# Side-chain replacements in a minibinder for a UspA domain-containing protein

The target is a UspA domain-containing protein from unclassified Acidobacteriota.

Target sequence: MKKAPKKILVSLKQASDAGELINLARHVAAPGARITALHVVEVPAATPLGAEDRALDAPAEAVERAVKKLARKHRGVKIAVRLLRARHAGKAIADELKEGKFDLAVMSYHHKRSLAELLLGTTASYLAKHAPCRLLMSVPPRR

Starting binder: MKPNVRWIRIDGKPSLFVELVDLDEDGEPIEDDPRADLVVPIDPDDEEEREEYREFFDAVVEYLIEQVEAARR

The two are predicted to dock like this:
Amino acid sequence: MKKAPKKILVSLKQASDAGELINLARHVAAPGARITALHVVEVPAATPLGAEDRALDAPAEAVERAVKKLARKHRGVKIAVRLLRARHAGKAIADELKEGKFDLAVMSYHHKRSLAELLLGTTASYLAKHAPCRLLMSVPPRR
Amino acid sequence: MKPNVRWIRIDGKPSLFVELVDLDEDGEPIEDDPRADLVVPIDPDDEEEREEYREFFDAVVEYLIEQVEAARR
């Protein structure tokens, strides 16, 4: 990466991705860079955006805890966590990237077990087309 | 667009770093402004993982190139 990024958004779909993606962000970051870990709670159209829902809220709380633990572990790096609620995660992330003037988006690409199922998730597909900055995708092994 | 591949280490663990780069009029990589990068974490102690990546690596890279190029038109 020719220019080391100074303002990095890490898109976290689940808490288990936090360690790897934040480590990746730290690896490519410029000295003094800020890392924002963003989790978007994608709320179905049938559910009011502000409605409490344990199936949506519990994973978001887990992401927040994982990021705060990593932030305490890596105190030499500015790591923050942000939660958003939205109908469309990809659009919400793209809007955050633009409004916050981020210079890098980091995310996981979790592929299916076979080539016939090799598709980007809706969020990754949207950001590949619409992100206003560079993307860095981690392609972990299938599990 | 084509992949430019090299090994890197993140926390002492090897990964393949793939830059998706455009080509100039002479067919040479334009490396100043890659649109998307990939990191493929590979566990050197997991032979199934390495073999699985070998089978699907080119397909994953080509699929991602198609998605990025579709957006750029």
């Amino acid at each position: 990466m020719k220019k080391a990024p100074k303002k990095i958004l890490v898109s976290l779909k689940q808490a288990s991705d936090a360690g790897e993606l934040i480590n990746l962000a730290r690896h490519v970051a410029a000295p003094g860079a800020r890392i924002t870990a963003l989790h978007v709670v994608e709320v179905p159209a049938a559910t009011p955006l502000g409605a409490e829902d344990r199936a949506l809220d519990a994973p978001a709380e887990a992401v927040e805890r994982a990021v705060k633990k990593l932030a305490r572990k890596h105190r030499g790096v500015k790591i923050a966590v942000r939660l958003l609620r939205a109908r469309h995660a990809g659009k919400a992330i793209a809007d955050e990237l633009k409004e916050g003037k981020f210079d890098l988006a980091v995310m996981s690409y979790h592929h299916k077990r076979s080539l016939a199922e090799l598709l980007l998730g809706t969020t990754a597909s949207y950001l590949a087309k619409h992100a206003p900055c560079r993307l860095l995708m981690s392609v972990p092994p299938r599990r | 667009m084509k992949p430019n591949v090299r090994w890197i280490r993140i926390d002492g663990k090897p990964s393949l770093f793939v830059e998706l780069v455009d080509l100039d009029e002479d067919g040479e990589p334009i490396e100043d402004d890659p649109r998307a990068d990939l990191v493929v974490p590979i566990d050197p102690d997991d032979e199934e993982e390495r073999e699985e990546y070998r089978e699907f690596f080119d397909a994953v890279v080509e699929y991602l190139i198609e998605q990025v190029e579709a957006a750029r038109r």

All structures and binding outcomes here are computed predictions, and none has been measured.

## 1. Asp37Ser

On the binder's third strand, Asp37 pairs with the backbone of target Leu135 and Met137, touches Leu136 and forms a salt bridge with Arg134. With serine here, predicted affinity is higher, and this variant becomes the current lead.

Ser37 keeps only the backbone pairing, while binder Glu31 and Asp33 gain hydrogen bonds to target Lys2. A small, neutral side chain may let the nearby acidic loop settle more comfortably.

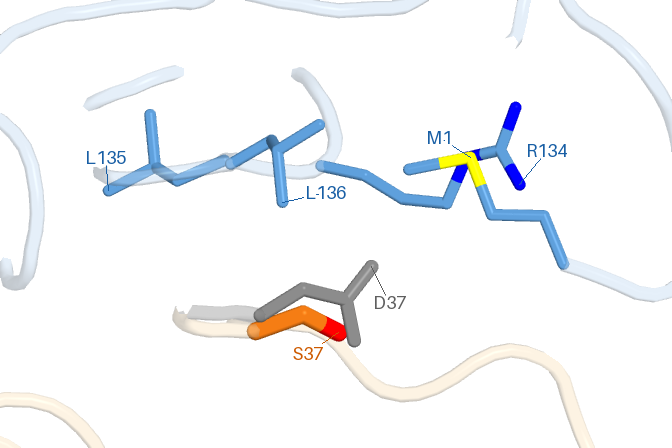
Asp37Ser beside target Arg134, Leu135 and Leu136, with the old side chain gray, the new one orange and target residues blue. In every panel, a dashed line is a polar contact in that particular model; the description keeps to bonds found in a majority of the models.

## 2. Glu19Gln and Pro41Tyr

Binder Glu19, on the second strand, grazes target Met1, and Pro41, on the third, rests against Val139 and Pro140. The calculation disfavors the pair, so neither is kept.

Tyr41 gains a backbone hydrogen bond to target Val139 and touches Pro141, but Gln19 has no lasting contact. The binder loop also releases target Lys2, which may outweigh the gains.

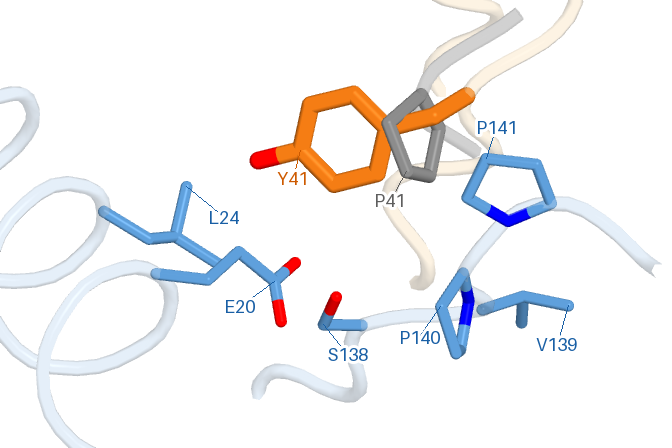
Pro41Tyr near target Val139, Pro140 and Pro141.

## 3. Glu31Leu, Pro34Ala, Arg35Ile and Val39His

In the binder loop, Glu31 hydrogen-bonds to target Lys2, Pro34 brushes Arg134, and Arg35 bonds to the backbone of Leu127, Ala128, Ala131, Cys133 and Leu135. Binder Val39 touches target Leu24 and pairs with Met137 and Val139. Predicted affinity is far lower, and the current lead stands.

The binder cannot be placed reliably. Histidine may fit poorly against the nonpolar leucine, but no single replacement can be blamed.

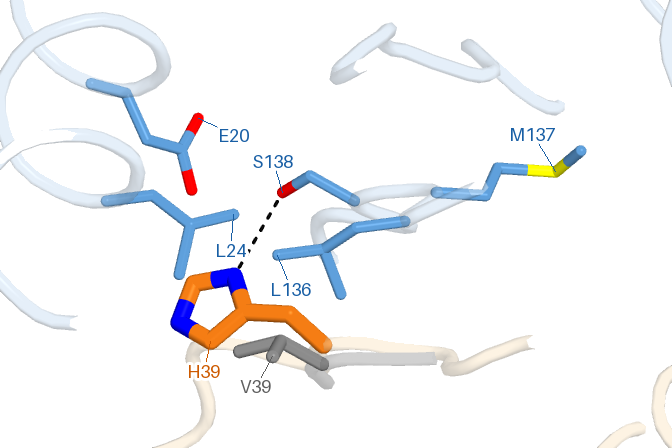
Val39His near target Leu24, Leu136 and Met137.

## 4. Val60Leu and Gln67Glu

On the binder helix, Val60 contacts target Tyr109 and Leu118, while Gln67 hydrogen-bonds to Ser125 and touches Ala128. This variant is predicted to bind more tightly, and both replacements carry forward.

Leu60 additionally reaches target Val139. Glu67 keeps the bond to target Ser125, meets Leu120 and forms a salt bridge with Lys129. Fuller hydrophobic packing, charge pairing or both could be responsible.

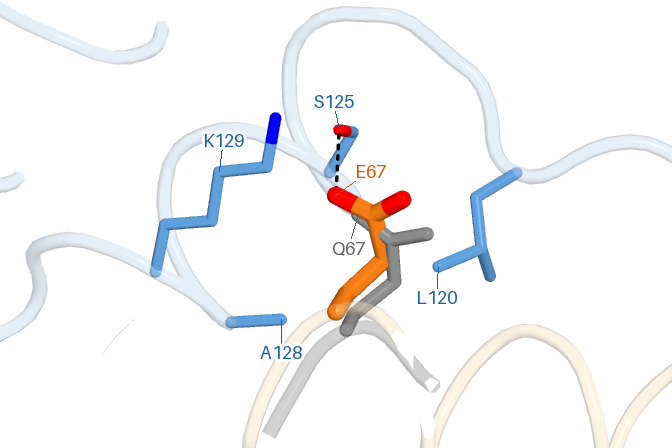
Gln67Glu with target Leu120, Ser125, Ala128 and Lys129.

## 5. Phe17Leu

Phe17, on the binder's second strand, makes only glancing contact with target Met1 and Leu136. The predicted effect is negative, so phenylalanine stays.

Leu17 has no persistent contact, and binder Asp33 loses target Met1 and Lys2. The larger ring may indirectly support the loop's meeting with the target's N-terminus.

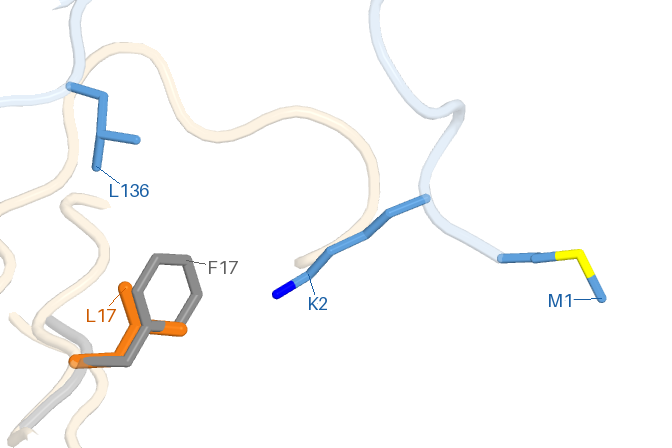
Phe17Leu near target Met1, Lys2 and Leu136.

## 6. Arg35Thr, Ala36Tyr, Glu55Gln and Leu64Phe

Binder Arg35 bonds to the target backbone between Leu127 and Leu135, and its neighbor Ala36 skims Leu135. On the helix, Glu55 grazes target Leu115 and Leu64 lies against Met137. The variant is predicted to bind more weakly than the current lead and is dropped.

Tyr36 gains a hydrogen bond to target Ala128, and Phe64 reaches Leu120. However, Thr35 retains only its pairing with target Leu135, and binder Glu67 loses its salt bridge. The added aromatic contacts apparently fail to compensate.

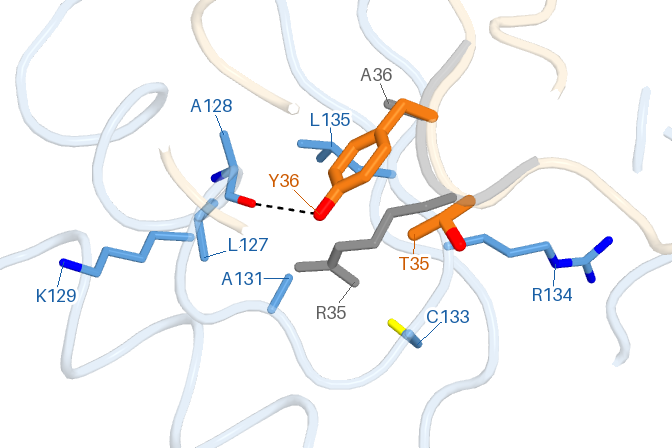
Arg35Thr and Ala36Tyr near target Ala128, Ala131, Cys133 and Leu135.

## 7. Arg35Val

Here binder Arg35, with its hydrogen bonds to the target backbone, is replaced alone. The calculation strongly disfavors valine, and it is not adopted.

No dependable bound arrangement emerges. The lost bonds may matter, but so may shape: valine, like the isoleucine and threonine tried here, branches at its beta carbon, which could strain the loop's entry into the third strand.

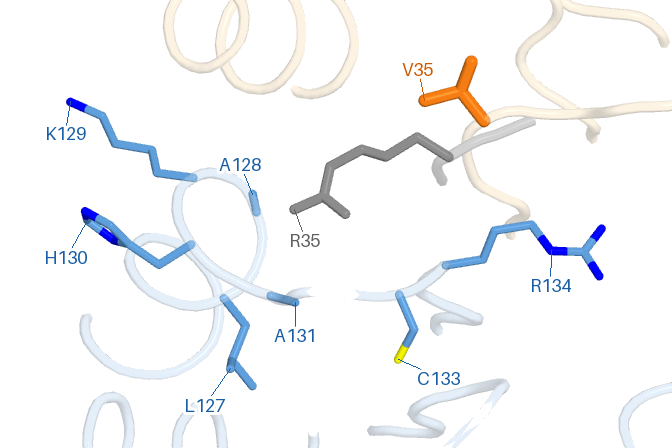
Arg35Val beside the target stretch from Leu127 to Arg134.

## 8. Pro34Phe and Leu60Lys

Binder Pro34 lightly touches target Arg134, and Leu60 sits among Tyr109, Leu118 and Val139. The predicted effect is strongly negative, leaving the current lead in place.

Phe34 leans on target Arg134. Lys60 hydrogen-bonds to target Tyr109 and the backbone of Glu117 and Leu119 but loses Val139, and binder Asp33 lets go of Met1 and Lys2. Placing a charge in a hydrophobic patch is probably costly, though removing the loop's proline may also contribute.

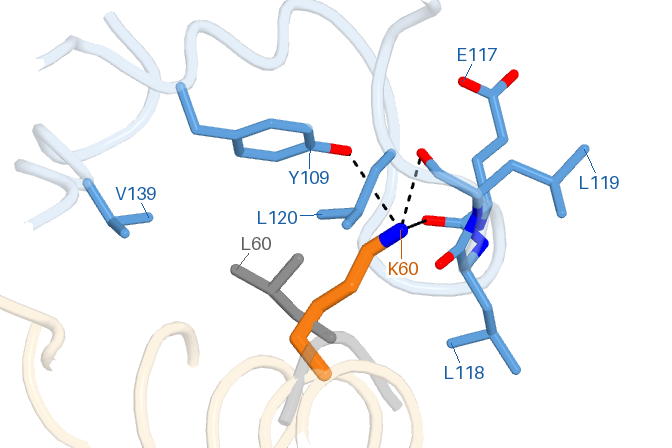
Leu60Lys among target Tyr109, Glu117, Leu118, Leu119 and Val139.

## 9. Phe57Leu and Ala71Gly

In the binder helix, Phe57 has no consistent target partner, and Ala71 rests on target Lys129. The calculation favors this variant, which becomes the current lead.

Leu57 just reaches target Val139, Gly71 only grazes Lys129, and binder Tyr53 shifts its hydrogen bond from target Val139 to Arg142. The helix may sit differently, but these contacts do not clearly explain the gain.

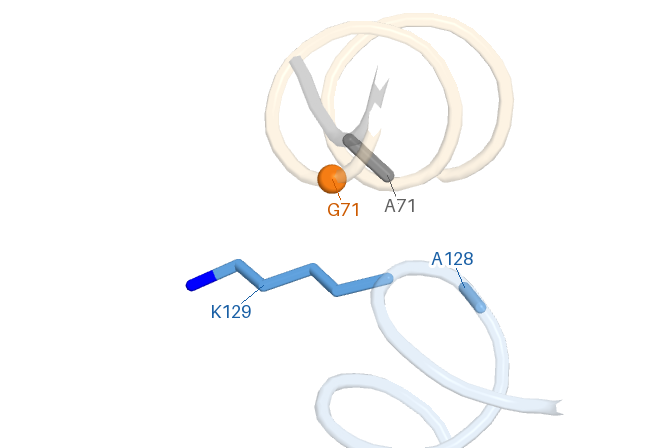
Ala71Gly near target Ala128 and Lys129.

## 10. Tyr63Leu

Tyr63, on the binder helix, lies against target Leu120. Predicted affinity is essentially unchanged, so the current lead keeps tyrosine.

Leu63 contacts target Leu118 and Leu119 instead, seemingly an even trade along a leucine-rich loop.

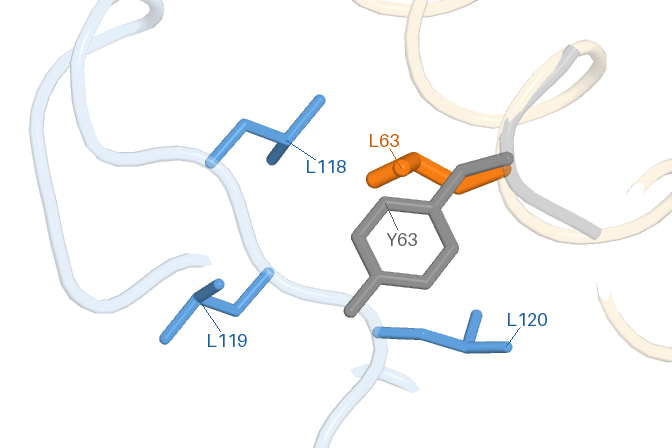
Tyr63Leu with target Leu118, Leu119 and Leu120.

## 11. Val40Met and Val68Ile

Binder Val40, on the third strand, touches target Val139, and Val68, on the helix, touches Ala128. The predicted effect is neutral, and neither replacement is retained.

Both larger side chains keep the same partners, suggesting that extra bulk finds little more to cover.

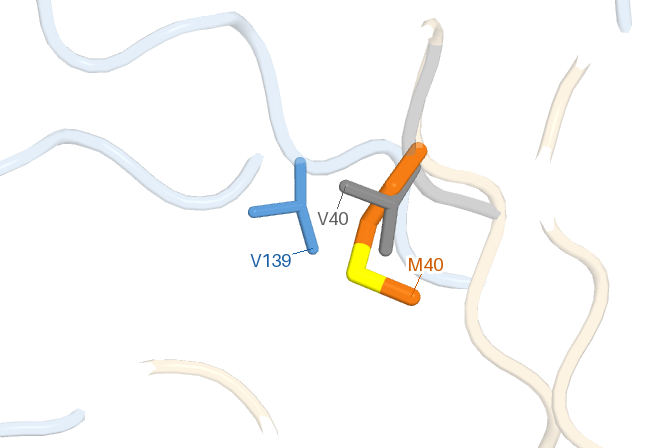
Val40Met beside target Val139.

## 12. Arg35Glu, Tyr53Lys, Ala59Val and Tyr63Leu

Binder Arg35 now bonds to the backbone of target Ala131, Cys133 and Leu135. Along the helix, Tyr53 contacts target Pro141 and Arg142, Ala59 brushes Leu118, and Tyr63 touches Leu120. Predicted affinity is higher, and all four replacements enter the current lead.

Glu35 keeps only the pairing with target Leu135. Lys53 bonds to the backbone of target Val139 and Pro140, Val59 covers Leu115 and Leu118, and Leu63 meets Leu119. Credit cannot be divided, although Tyr63Leu alone is neutral. Arginine's extra bonds are dispensable in this setting, making branching the likelier explanation for Arg35Val.

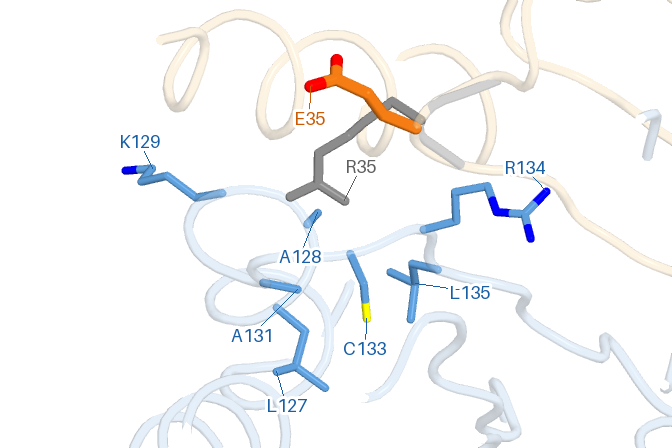
Arg35Glu near target Ala131, Cys133, Arg134 and Leu135.

## 13. Ser37Arg, Phe56Met, Leu63Phe and Glu67Pro

Binder Ser37 pairs with target Leu135 and Met137. On the helix, Phe56 contacts target His111 and Leu118, Leu63 touches Leu119, and Glu67 meets Leu120 and Ser125. This variant is predicted to bind much more weakly and is discarded.

Its placement is too uncertain to read contacts from. Proline is a plausible culprit because it cannot donate a helical backbone hydrogen bond, but arginine could also crowd the paired strands.

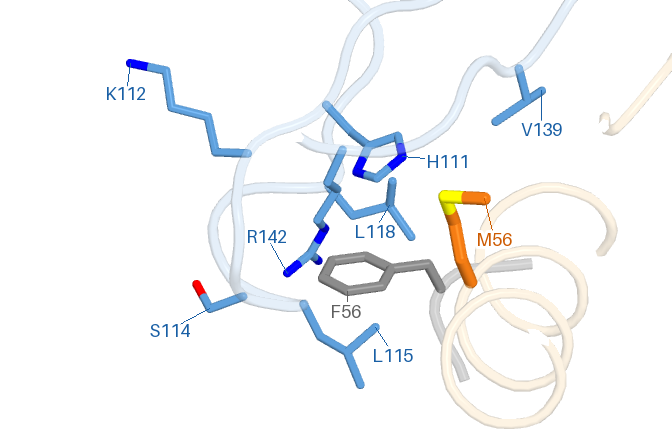
Phe56Met near target His111, Leu115 and Leu118.

## 14. Ile30Leu

Ile30, in the binder loop, makes no sustained contact with the target. The calculation has no real preference, and isoleucine remains.

Leu30 likewise has no regular partner, which probably explains why this conservative swap matters so little.

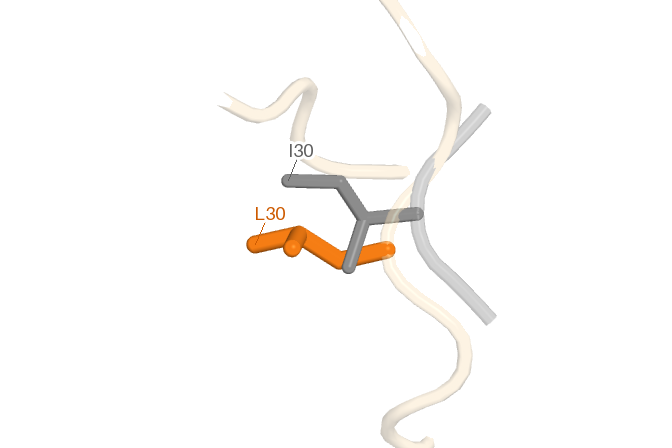
Ile30Leu, with no target residue near enough to draw.

## 15. Asp32Glu and Ala70Glu

Binder loop residue Asp32 lacks a stable contact, while Ala70 on the helix skims target Lys129. Predicted affinity holds about level, so the current lead stands.

Glu32 brushes target Lys2 and Glu70 rests against Lys129. Neither forms a salt bridge, and merely approaching an opposite charge seems to offer little.

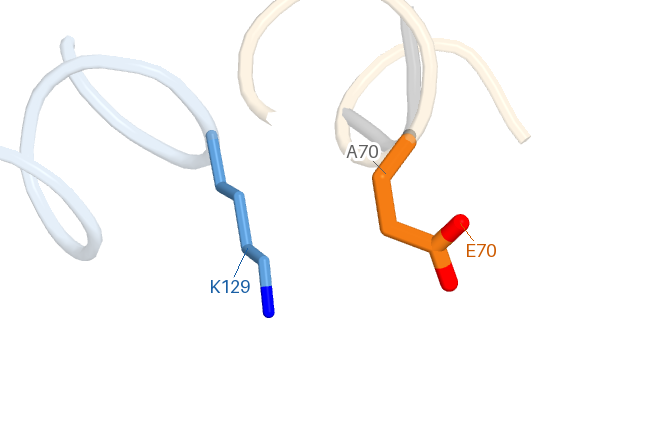
Ala70Glu beside target Lys129.

## 16. Arg9Asp and Glu67Lys

Arg9, on the binder's first strand, grazes target His27, while Glu67 touches Leu120 and hydrogen-bonds to Ser125. The two charge reversals have little predicted effect and are not carried forward.

Asp9 still grazes target His27, and Lys67 lies against Leu120 and Ser125 without the hydrogen bond. Unless the replacements offset each other, packing may matter more than charge at position 67.

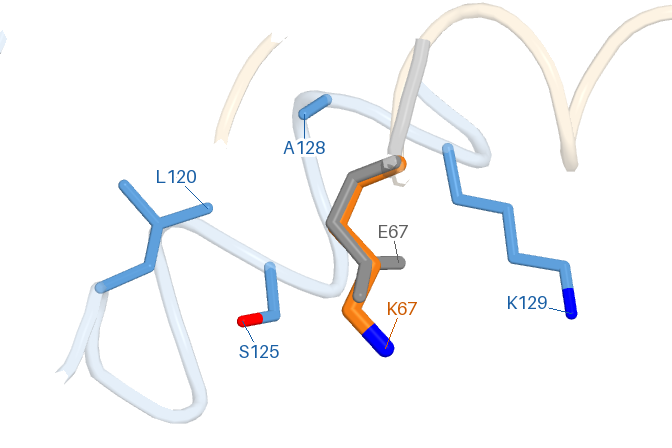
Glu67Lys with target Leu120, Ser125, Ala128 and Lys129.

## The resulting design and what the target wants

Variant 12 is the best overall, with a confidently modelled interface and far higher predicted affinity than the starting binder. It carries Arg35Glu, Asp37Ser, Tyr53Lys, Phe57Leu, Ala59Val, Val60Leu, Tyr63Leu, Gln67Glu and Ala71Gly.

Final sequence: MKPNVRWIRIDGKPSLFVELVDLDEDGEPIEDDPEASLVVPIDPDDEEEREEKREFLDVLVELLIEEVEAGRR

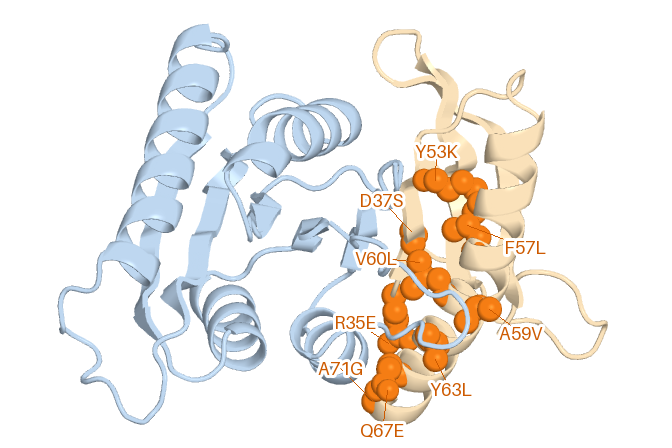
The whole final complex, with the target pale blue, the binder pale orange and side chains that differ from the start as orange spheres.

The predictions favor a binder that pairs its backbone with target Leu135, Met137 and Val139 through positions 35, 37 and 39. Small, neutral serine suits 37, glutamate is accommodated at 35, and valine at 39 supplies nonpolar contact with target Leu24 and Leu136. In the preceding loop, binder Glu31 and Asp33 hold target Lys2, a contact eroded in several disfavored variants.

They also favor a hydrophobic helix face. Binder Phe56, Val59, Leu60, Leu63 and Leu64 together cover the target's loop leucines (115 and 118 to 120), along with Tyr109, Met137 and Val139. Long polar side chains fit at the edges, where binder Lys53 reaches the target backbone and Glu67 meets target Ser125.

The calculations argue against beta branching at binder position 35, most clearly valine, and against trading the ring at 17 for leucine. With less certainty, because each comes with other replacements, they also disfavor lysine at 60, histidine at 39 and proline within the helix.